# Tuning a minibinder against a xylanase domain

The target is a domain of endo-1,4-beta-xylanase Y, a xylan-degrading enzyme from Acetivibrio thermocellus.

Target sequence: MEEPDANGYYYHDTFEGSVGQWTAAGPAEVLLSGRTAYKGSESLLVRNRTAAWNGAQRALNPRTFVPGNTYCFSVVASFIEGASSTTFCMKLQYVDGSGTQRYDTIDMKTVGPNQWVHLYNPQYRIPSDATDMYVYVETADDTINFYIDEAIGAVAGTVIEGLEHHHHHH

The binder is a helical protein of 71 residues.

Starting design: MTEEERKALMKELEEILDELEEVAKKAGVDLPMFFLKYRARDFVKKQKTAEKVEKELKGLRKLIERNKAKL

The two are predicted to dock like this:
């Protein structure tokens, strides 16, 4: 069982030099990019997308993120070009007690280009029958590249500072 | 898209998924195949245009080639 750090974080992926445990969904590819970042010099780029579900995902250890318990999840997301706006979704991807794949929205927001949006839920309850869990980020536009940064899983109620309506790009 | 076109594209998807799973196993790549199959099948069932489905199938074929390069 993984213990949280002094800030209450079980994981904090800054993408400075590492993609961490993040992997691509479907035919997409994830890699580090220095083109834009919310914090630091690098973010995780999701590219080669051919459908909206082609996003980025990170496995959740059930000994740390226990089904039935409540946790805080946070990530920032952005895109640079290719659309006038898009909706970003942070979801729990899991298999339920019947063996059916499910997607439960943790947070979602719509944003225009060159803006970072904070996807954040300090009190997300993991379904008690969940198995094979991933935190997962996708965007509704089916072809644009997008970026994530500062991905955090934390103890419930953790306050993570972010800008609700970002109108500038770092 | 007609239902006959959808059936043909679903069959093509199943062939691609079988090959991807085989290639990933040989390459030692841990792909979450249950998740990938579910999302791909759901996409083909619900997508309105054959063009968008064909684009996704092409993407999945590229994923196969990327994993073959690891053999």
């Amino acid at each position: 069982m993984e213990e949280p750090d002094a800030n209450g974080y079980y994981y904090h992926d800054t993408f400075e030099g590492s993609v961490g445990q993040w992997t691509a969904a479907g035919p997409a590819e994830v890699l580090l990019s220095g083109r834009t970042a919310y914090k630091g010099s690098e973010s995780l780029l999701v590219r080669n997308r051919t459908a909206a579900w082609n996003g980025a995902q990170r496995a959740l250890n059930p000994r740390t993120f226990v089904p039935g318990n409540t946790y805080c999840f946070s990530v920032v997301a952005s895109f640079i070009e290719g659309a006038s706006s898009t909706t970003f979704c942070m979801k729990l991807q899991y298999v339920d007690g019947s063996g059916t794949q499910r997607y439960d929205t943790i947070d979602m927001k719509t944003v225009g280009p060159n803006q970072w949006v904070h996807l954040y839920n300090p009190q997300y309850r993991i379904p008690s029958d969940a198995t094979d869990m991933y935190v997962y980020v996708e965007t509704a536009d089916d072809t644009i590249n997008f970026y994530i940064d500062e991905a955090i899983g934390a103890v419930a109620g953790t306050v993570i500072e972010g800008l609700e309506h970002h109108h500038h790009h770092h | 898209m007609t239902e006959e076109e959808r059936k043909a594209l679903m069959k093509e998807l199943e062939e691609i998924l079988d090959e991807l799973e085989e290639v990933a196993k040989k390459a030692g790549v841990d792909l979450p195949m249950f998740f990938l199959k579910y999302r791909a099948r759901d996409f083909v069932k619900k997508q309105k245009t054959a063009e968008k489905v064909e684009k996704e199938l092409k993407g999945l074929r590229k994923l196969i080639e990327r994993n073959k390069a690891k053999l």

The site combines strands and loops of the target. The strands present Tyr103, Tyr134 and Tyr136 among polar residues such as Gln57, Gln93, Gln101 and Glu138. The loops supply Gly26 and Pro27, the stretch from Thr50 to Trp53, and the acidic Asp132 and Asp142. The binder faces this surface with its second and third helices.

Nothing here is measured in a lab: the structures are predicted, and each effect is judged by computation. Every step is compared with the baseline, meaning the best design so far.

## Step 1: L63Y

With L63Y, the design scores below the baseline. The binder's Leu63, on helix 3, rests against the target's Pro27, a simple nonpolar pairing. Tyrosine is longer and more rigid, and may fit this spot poorly. The model cannot place the variant with confidence, so that explanation is tentative.

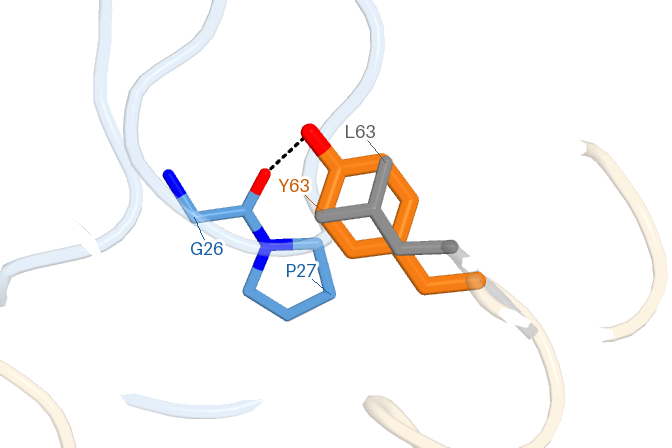
L63Y beside the target's Gly26 and Pro27, with the old side chain gray, the new one orange and target residues blue. Throughout, dashed lines are the polar contacts of just the one model drawn; only those that persist from model to model count as bonds in the text.

## Step 2: L36I

L36I is disfavored by the calculation. Leu36, on the binder's helix 2, lies against the target's Gly26, which has no side chain and lets a neighbor approach its backbone. Isoleucine is just as greasy as leucine but branches closer to the helix. No reliable complex emerges, though the result hints that shape matters here.

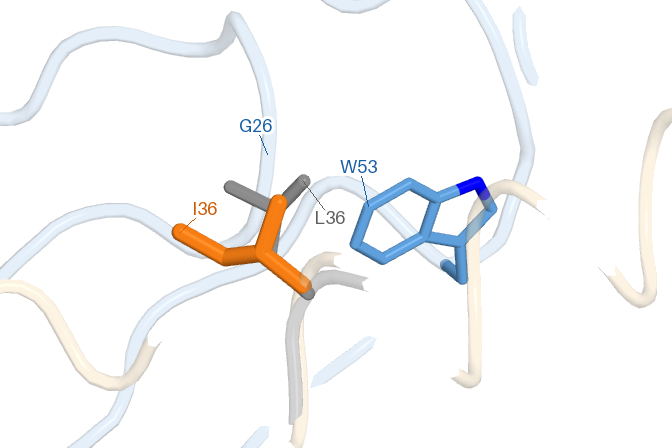
L36I with the target's Gly26 and Trp53.

## Step 3: F34M/F35T

The double swap F34M/F35T scores about level with the baseline and is not kept. On the binder's helix 2, Phe34 touches the target's Val95, whereas Met34 reaches Asp132. The binder's Phe35 covers the target's Ala25, Gln57, Gln93 and Gln101; the smaller Thr35 retains Gln93 and Gln101 and finds Tyr134. The pair of rings is replaceable at this stage, perhaps because new contacts offset lost ones.

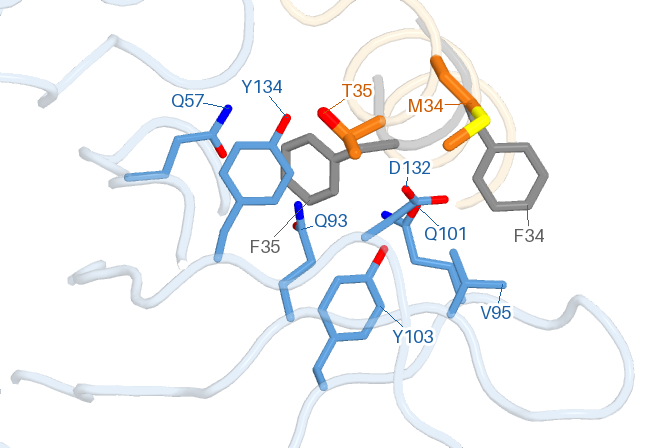
F34M/F35T among the target's Gln57, Gln93, Val95, Gln101, Tyr103, Asp132 and Tyr134.

## Step 4: F43I

Predicted binding is weaker with F43I. The binder's Phe43, on helix 2, sits against the target's Ala51 and Trp53. A flat aromatic ring is a natural partner for tryptophan, and isoleucine offers less reach and no such face. That is a plausible cause, but the variant's position on the target is too uncertain to confirm it.

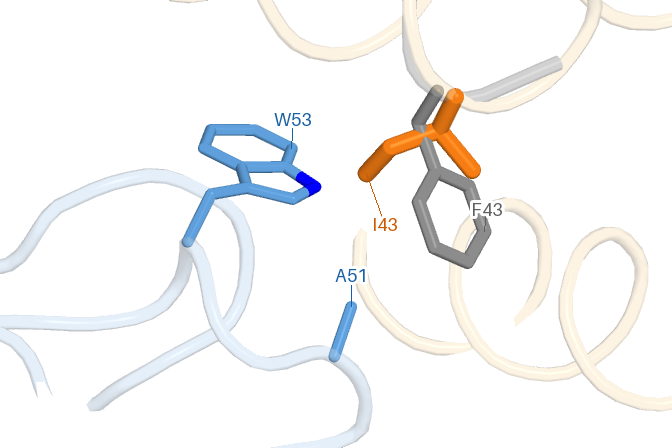
F43I, laid onto the earlier design's pose, next to the target's Ala51 and Trp53.

## Step 5: R39F/K55Q

The modelled interface deteriorates with R39F/K55Q. The binder's Arg39, on helix 2, lies among the target's Trp53, Tyr103 and Tyr136, hydrogen-bonding to Tyr136 and forming a salt bridge with Glu138. The binder's Lys55, on helix 3, leans on the target's Thr50. The swaps remove positive charge and put a stiff ring in place of a flexible chain. With no trustworthy pose, neither can be singled out.

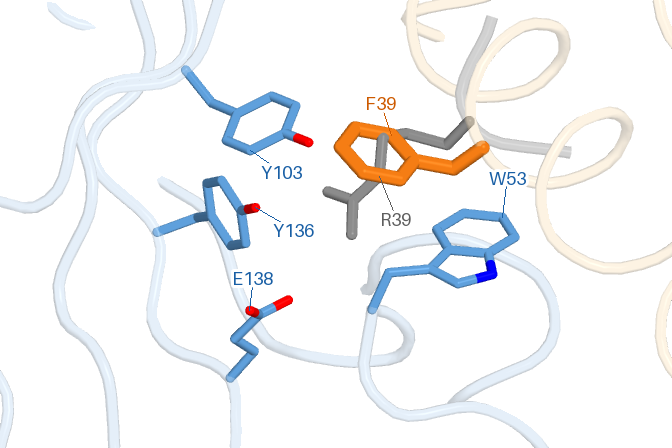
R39F amid the target's Trp53, Tyr103, Tyr136 and Glu138.

## Step 6: F43I/L60F

F43I/L60F scores below the baseline. The binder again gives up the ring that meets the target's Ala51 and Trp53, while its Leu60, which only grazes the target's Pro27 from helix 3, grows larger. The model finds no convincing arrangement. F43I is already disfavored alone, so we learn only that Phe60 does not rescue it.

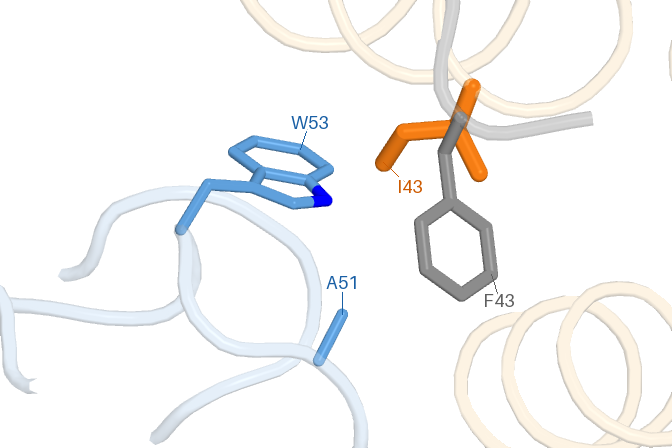
F43I near the target's Ala51 and Trp53.

## Step 7: R39M

R39M leaves predicted binding essentially unchanged, and the baseline stays. The binder's Met39 still lies against the target's Trp53 and Tyr103, but loses Tyr136 and the salt bridge to Glu138. The binder's Phe43 also slips off the target's Trp53. A long, flexible chain between the aromatics may therefore matter more than arginine's charge: a salt bridge drawn in a model is not necessarily essential.

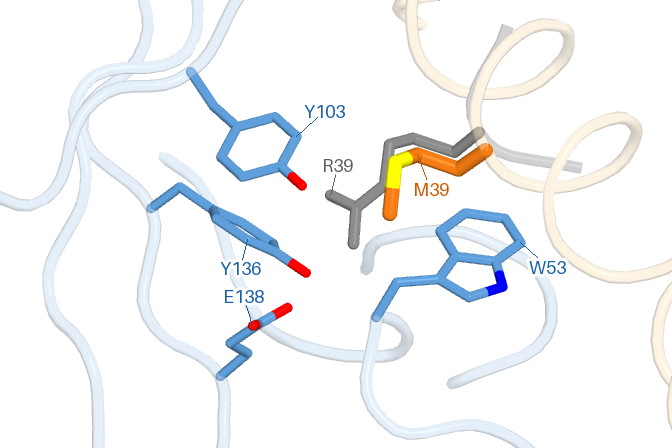
R39M with the target's Trp53, Tyr103, Tyr136 and Glu138.

## Step 8: R66Q

The calculation disfavors R66Q. From helix 3, the binder's Arg66 hydrogen-bonds to the backbone of the target's Pro27 and Ala28. Glutamine can also donate hydrogen bonds, but it is shorter and uncharged, so it may fail to hold this loop. The variant's placement is unreliable, leaving that an inference.

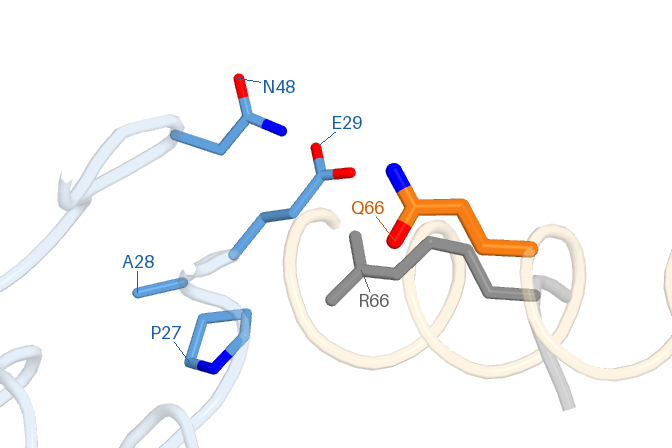
R66Q by the target's Pro27, Ala28, Glu29 and Asn48.

## Step 9: F34K/K55R

F34K/K55R scores above the baseline and takes its place. The binder's Lys34 trades phenylalanine's contact with the target's Val95 for a salt bridge to Asp132. The binder's Arg55 still touches the target's Thr50, and now also hydrogen-bonds to its backbone and pairs with Asp142. Elsewhere, the binder's Ala40 meets the target's Trp53.

Both new side chains bring a positive group to an acidic loop residue, which could explain the gain. Because they arrive together, their shares are unknown.

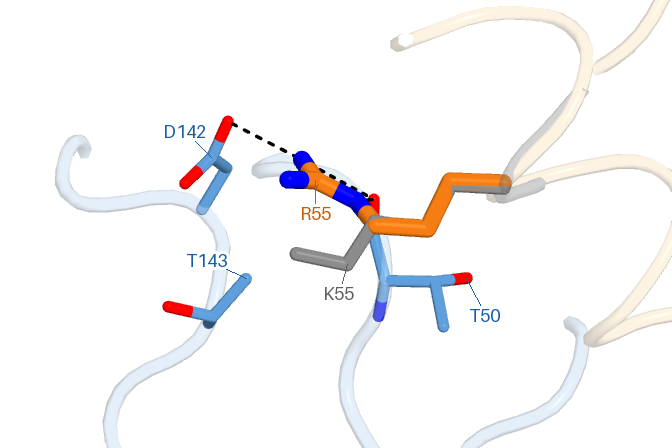
K55R with the target's Thr50, Asp142 and Thr143.

## Step 10: L63Y

On the new baseline, L63Y again makes predicted binding weaker. This time there is a pose to inspect: the binder's Tyr63 touches the target's Gly26 as well as Pro27, while the binder's Leu60 loses its hold on Gly26. The larger ring may simply displace its neighbor, gaining one contact at the expense of another.

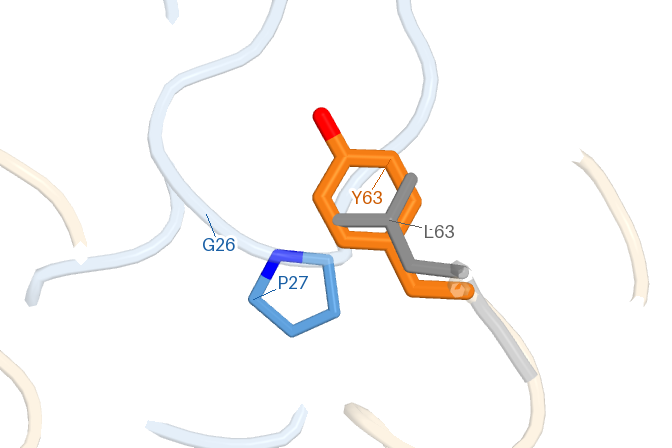
L63Y against the target's Gly26 and Pro27.

## Step 11: P32T

The modelled interface improves greatly with P32T, which is carried forward. The binder's Pro32 sits in the loop before helix 2, against the target's Tyr134. Threonine preserves that contact and adds a hydrogen bond to the target's Gln57, something proline's side chain cannot offer.

The binder's Phe35 also gains the target's Tyr94 and Val95, although the binder's Leu60 leaves Gly26. The benefit may come from both the new bond and a less constrained loop that lets helix 2 settle.

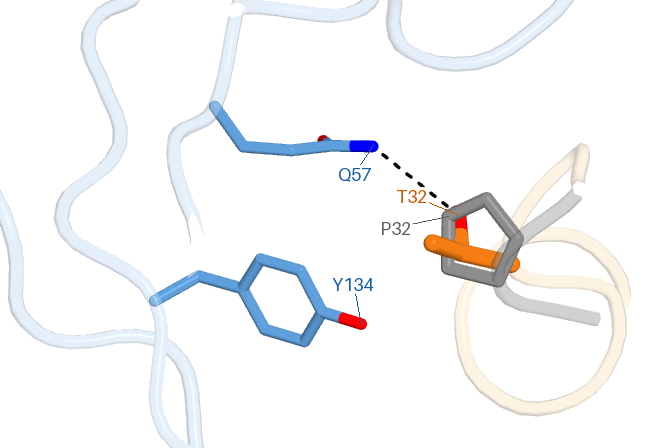
P32T with the target's Gln57 and Tyr134.

## Step 12: Y38S

Y38S scores far below the baseline. The binder's Tyr38, on helix 2, lies against the target's Gln101 and Tyr103 and hydrogen-bonds to the Gln101 backbone. Serine also has a hydroxyl, but on a much shorter side chain, and it keeps only a touch on Gln101. The binder's Phe35 loses the target's Tyr94, Val95 and Asp132 too, suggesting that Tyr38 helps seat this whole part of the helix.

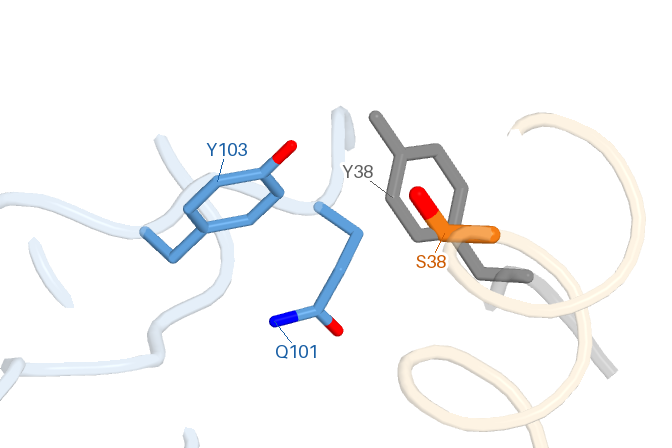
Y38S beside the target's Gln101 and Tyr103.

## Step 13: E56M

Predicted binding is stronger with E56M, and the swap joins the baseline. The binder's Glu56, on helix 3, touches the target's Pro27 and Trp53 and hydrogen-bonds to Thr50, Trp53 and Asn54. Methionine gives up those bonds and nestles against Ala51 and Trp53. Burying a carboxylate means stripping away its water, a cost the bonds may not have repaid.

The binder's Phe35 also gains the target's Tyr103, and its Leu63 gains Gly26. The improvement comes despite the binder's Arg39 now lying near the target's Lys91, a like charge.

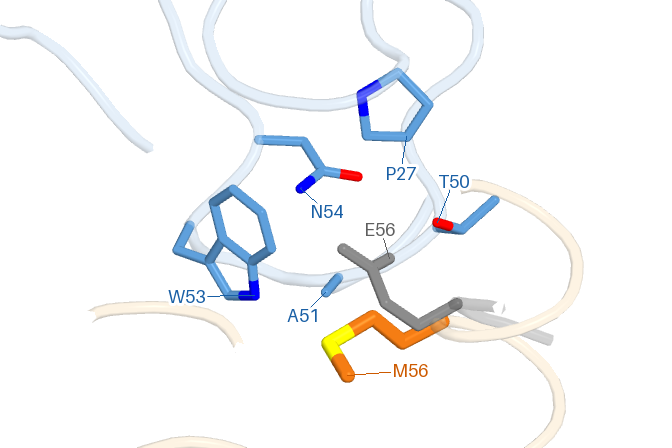
E56M among the target's Pro27, Thr50, Ala51, Trp53 and Asn54.

## Step 14: F35Y

F35Y makes no clear difference to the modelled interface, so Phe35 stays. By now this binder residue touches the target's Gln93, Tyr94, Val95, Gln101, Tyr103, Asp132 and Tyr134. Tyrosine retains them all and adds hydrogen bonds to the backbone of Val95 and Asp132. Those bonds may merely replace ones the same groups would make with water.

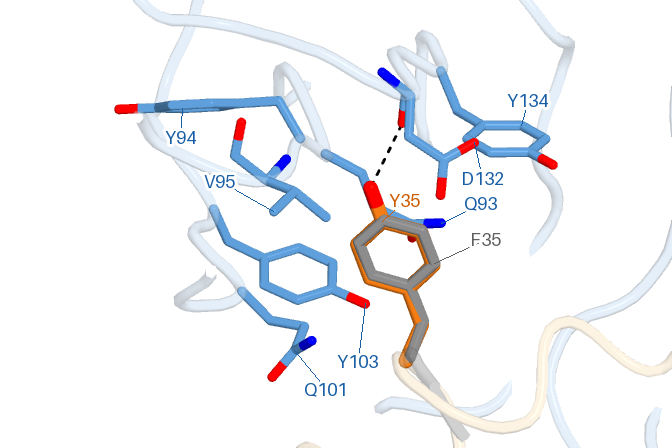
F35Y surrounded by the target's Gln93, Tyr94, Val95, Gln101, Tyr103, Asp132 and Tyr134.

## Step 15: G59T

G59T is strongly disfavored by the calculation. The binder's Gly59, on helix 3, just brushes the target's Pro27 and Thr50. Threonine presses on Pro27, as does the binder's Leu60 now, but across the interface the binder's Phe43 loses the target's Trp53 and Phe35 loses Tyr103. The added bulk probably shifts the whole binder, so glycine's value may lie in the room it leaves.

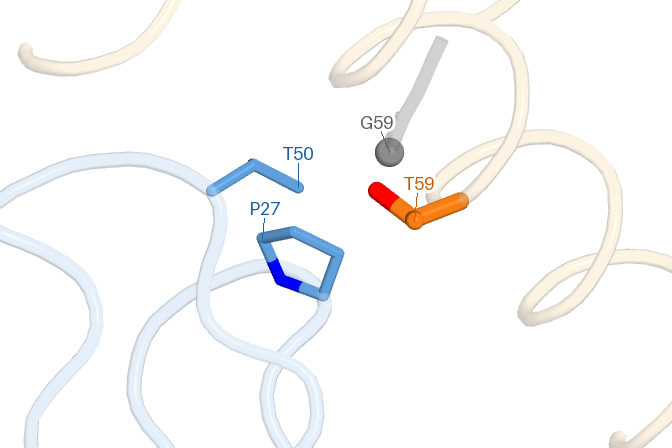
G59T next to the target's Pro27 and Thr50.

## Step 16: L36N

With L36N, predicted binding is much weaker. In the baseline, the binder's Leu36 contacts the target's Gly26 and Trp53. Asparagine still reaches Trp53 and hydrogen-bonds to the Gly26 backbone, but the binder's Phe35 moves off the target's Tyr94, Val95 and Asp132 toward Ala25 and Tyr136. Together with L36I, this suggests that the position needs both leucine's shape and its nonpolar surface.

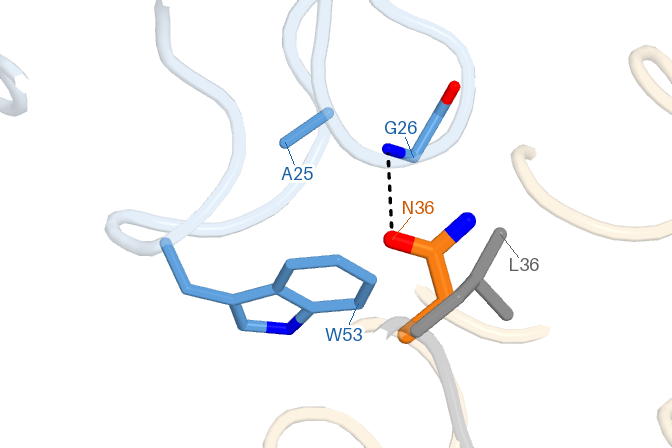
L36N with the target's Ala25, Gly26 and Trp53.

## Step 17: F35W/F43I

The modelled interface deteriorates under F35W/F43I. The binder's Trp35 hydrogen-bonds to the target's Gln93 and touches Gln101 and Tyr136, abandoning much of phenylalanine's patch. The binder's Ile43 keeps the target's Trp53 but loses Ala51.

The binder's Arg55 gains backbone hydrogen bonds to the target's Arg49 and Asp142, while the binder's Leu36 and Ala40 lose Gly26 and Trp53, respectively. Since F43I is disfavored alone, tryptophan cannot be assigned the blame.

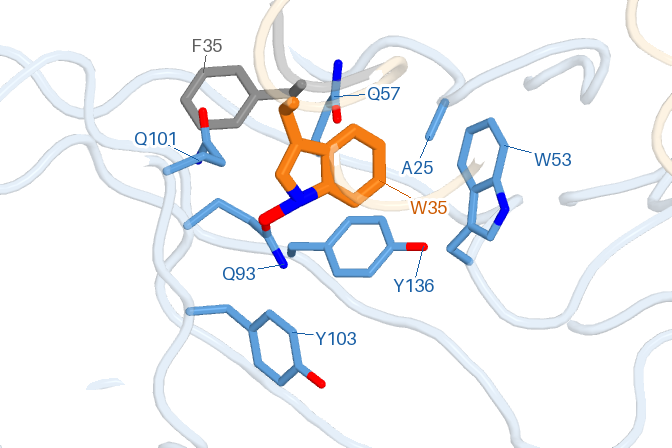
F35W among the target's Ala25, Trp53, Gln57, Gln93, Gln101, Tyr103 and Tyr136.

## Step 18: K52R/L63S

K52R/L63S falls far below the baseline. On the binder's helix 3, Arg52 preserves lysine's salt bridge to the target's Asp142, while Ser63 keeps the target's Pro27 but loses Gly26. The binder's Leu60 moves onto Pro27, and its Phe35 loses the target's Tyr94, Val95 and Gln101. Shrinking the leucine is the likelier cause, although neither swap is tested alone.

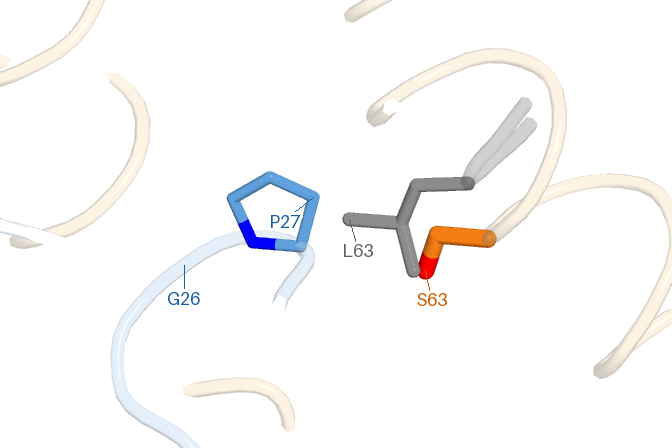
L63S by the target's Gly26 and Pro27.

## What this target wants

The best design carries P32T/F34K/K55R/E56M. It scores far above the starting design, and its interface is predicted with confidence.

Final design: MTEEERKALMKELEEILDELEEVAKKAGVDLTMKFLKYRARDFVKKQKTAEKVERMLKGLRKLIERNKAKL

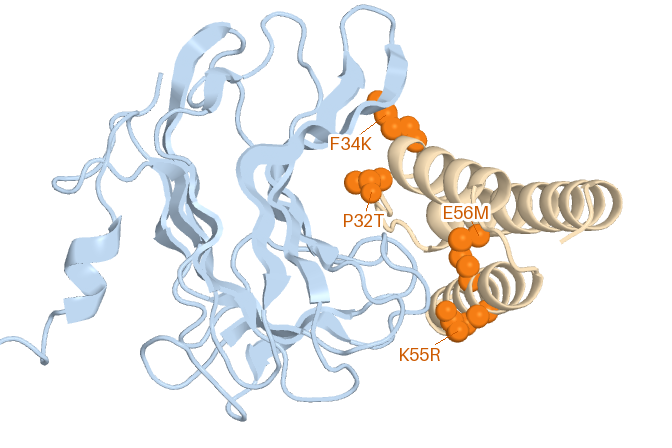
The whole final complex, with the target pale blue, the binder pale orange and side chains that differ from the start as orange spheres.

The predictions favor nonpolar cover for the target's Trp53, supplied by the binder's Leu36, Ala40, Phe43 and Met56. Binder position 39 suits a long, flexible side chain, with arginine and methionine about equal when compared.

Along the target's strands, they favor a hydrogen-bonding threonine at binder position 32, facing Gln57, and tyrosine at 38, against Gln101 and Tyr103. Binder position 35 makes broad contact as either phenylalanine or tyrosine, though an early double swap tolerates threonine there.

At the target's Gly26–Pro27 loop, the preference is for leucine at binder positions 36 and 63 and glycine at 59. Around the edge, the favored design sets the binder's Lys34, Lys52 and Arg66 against the target's Asp132, Asp142 and Glu29, respectively. The binder's Arg55 ends up against the target's Thr50 and Thr143, without its earlier salt bridge.

The calculations argue against shortening the binder's Tyr38 or Arg66, putting isoleucine at 36 or 43, adding bulk at 59 or 63, and returning to glutamate at 56. Nor do extra hydrogen bonds reliably help: when they come at the expense of close nonpolar packing, the predictions favor the packing.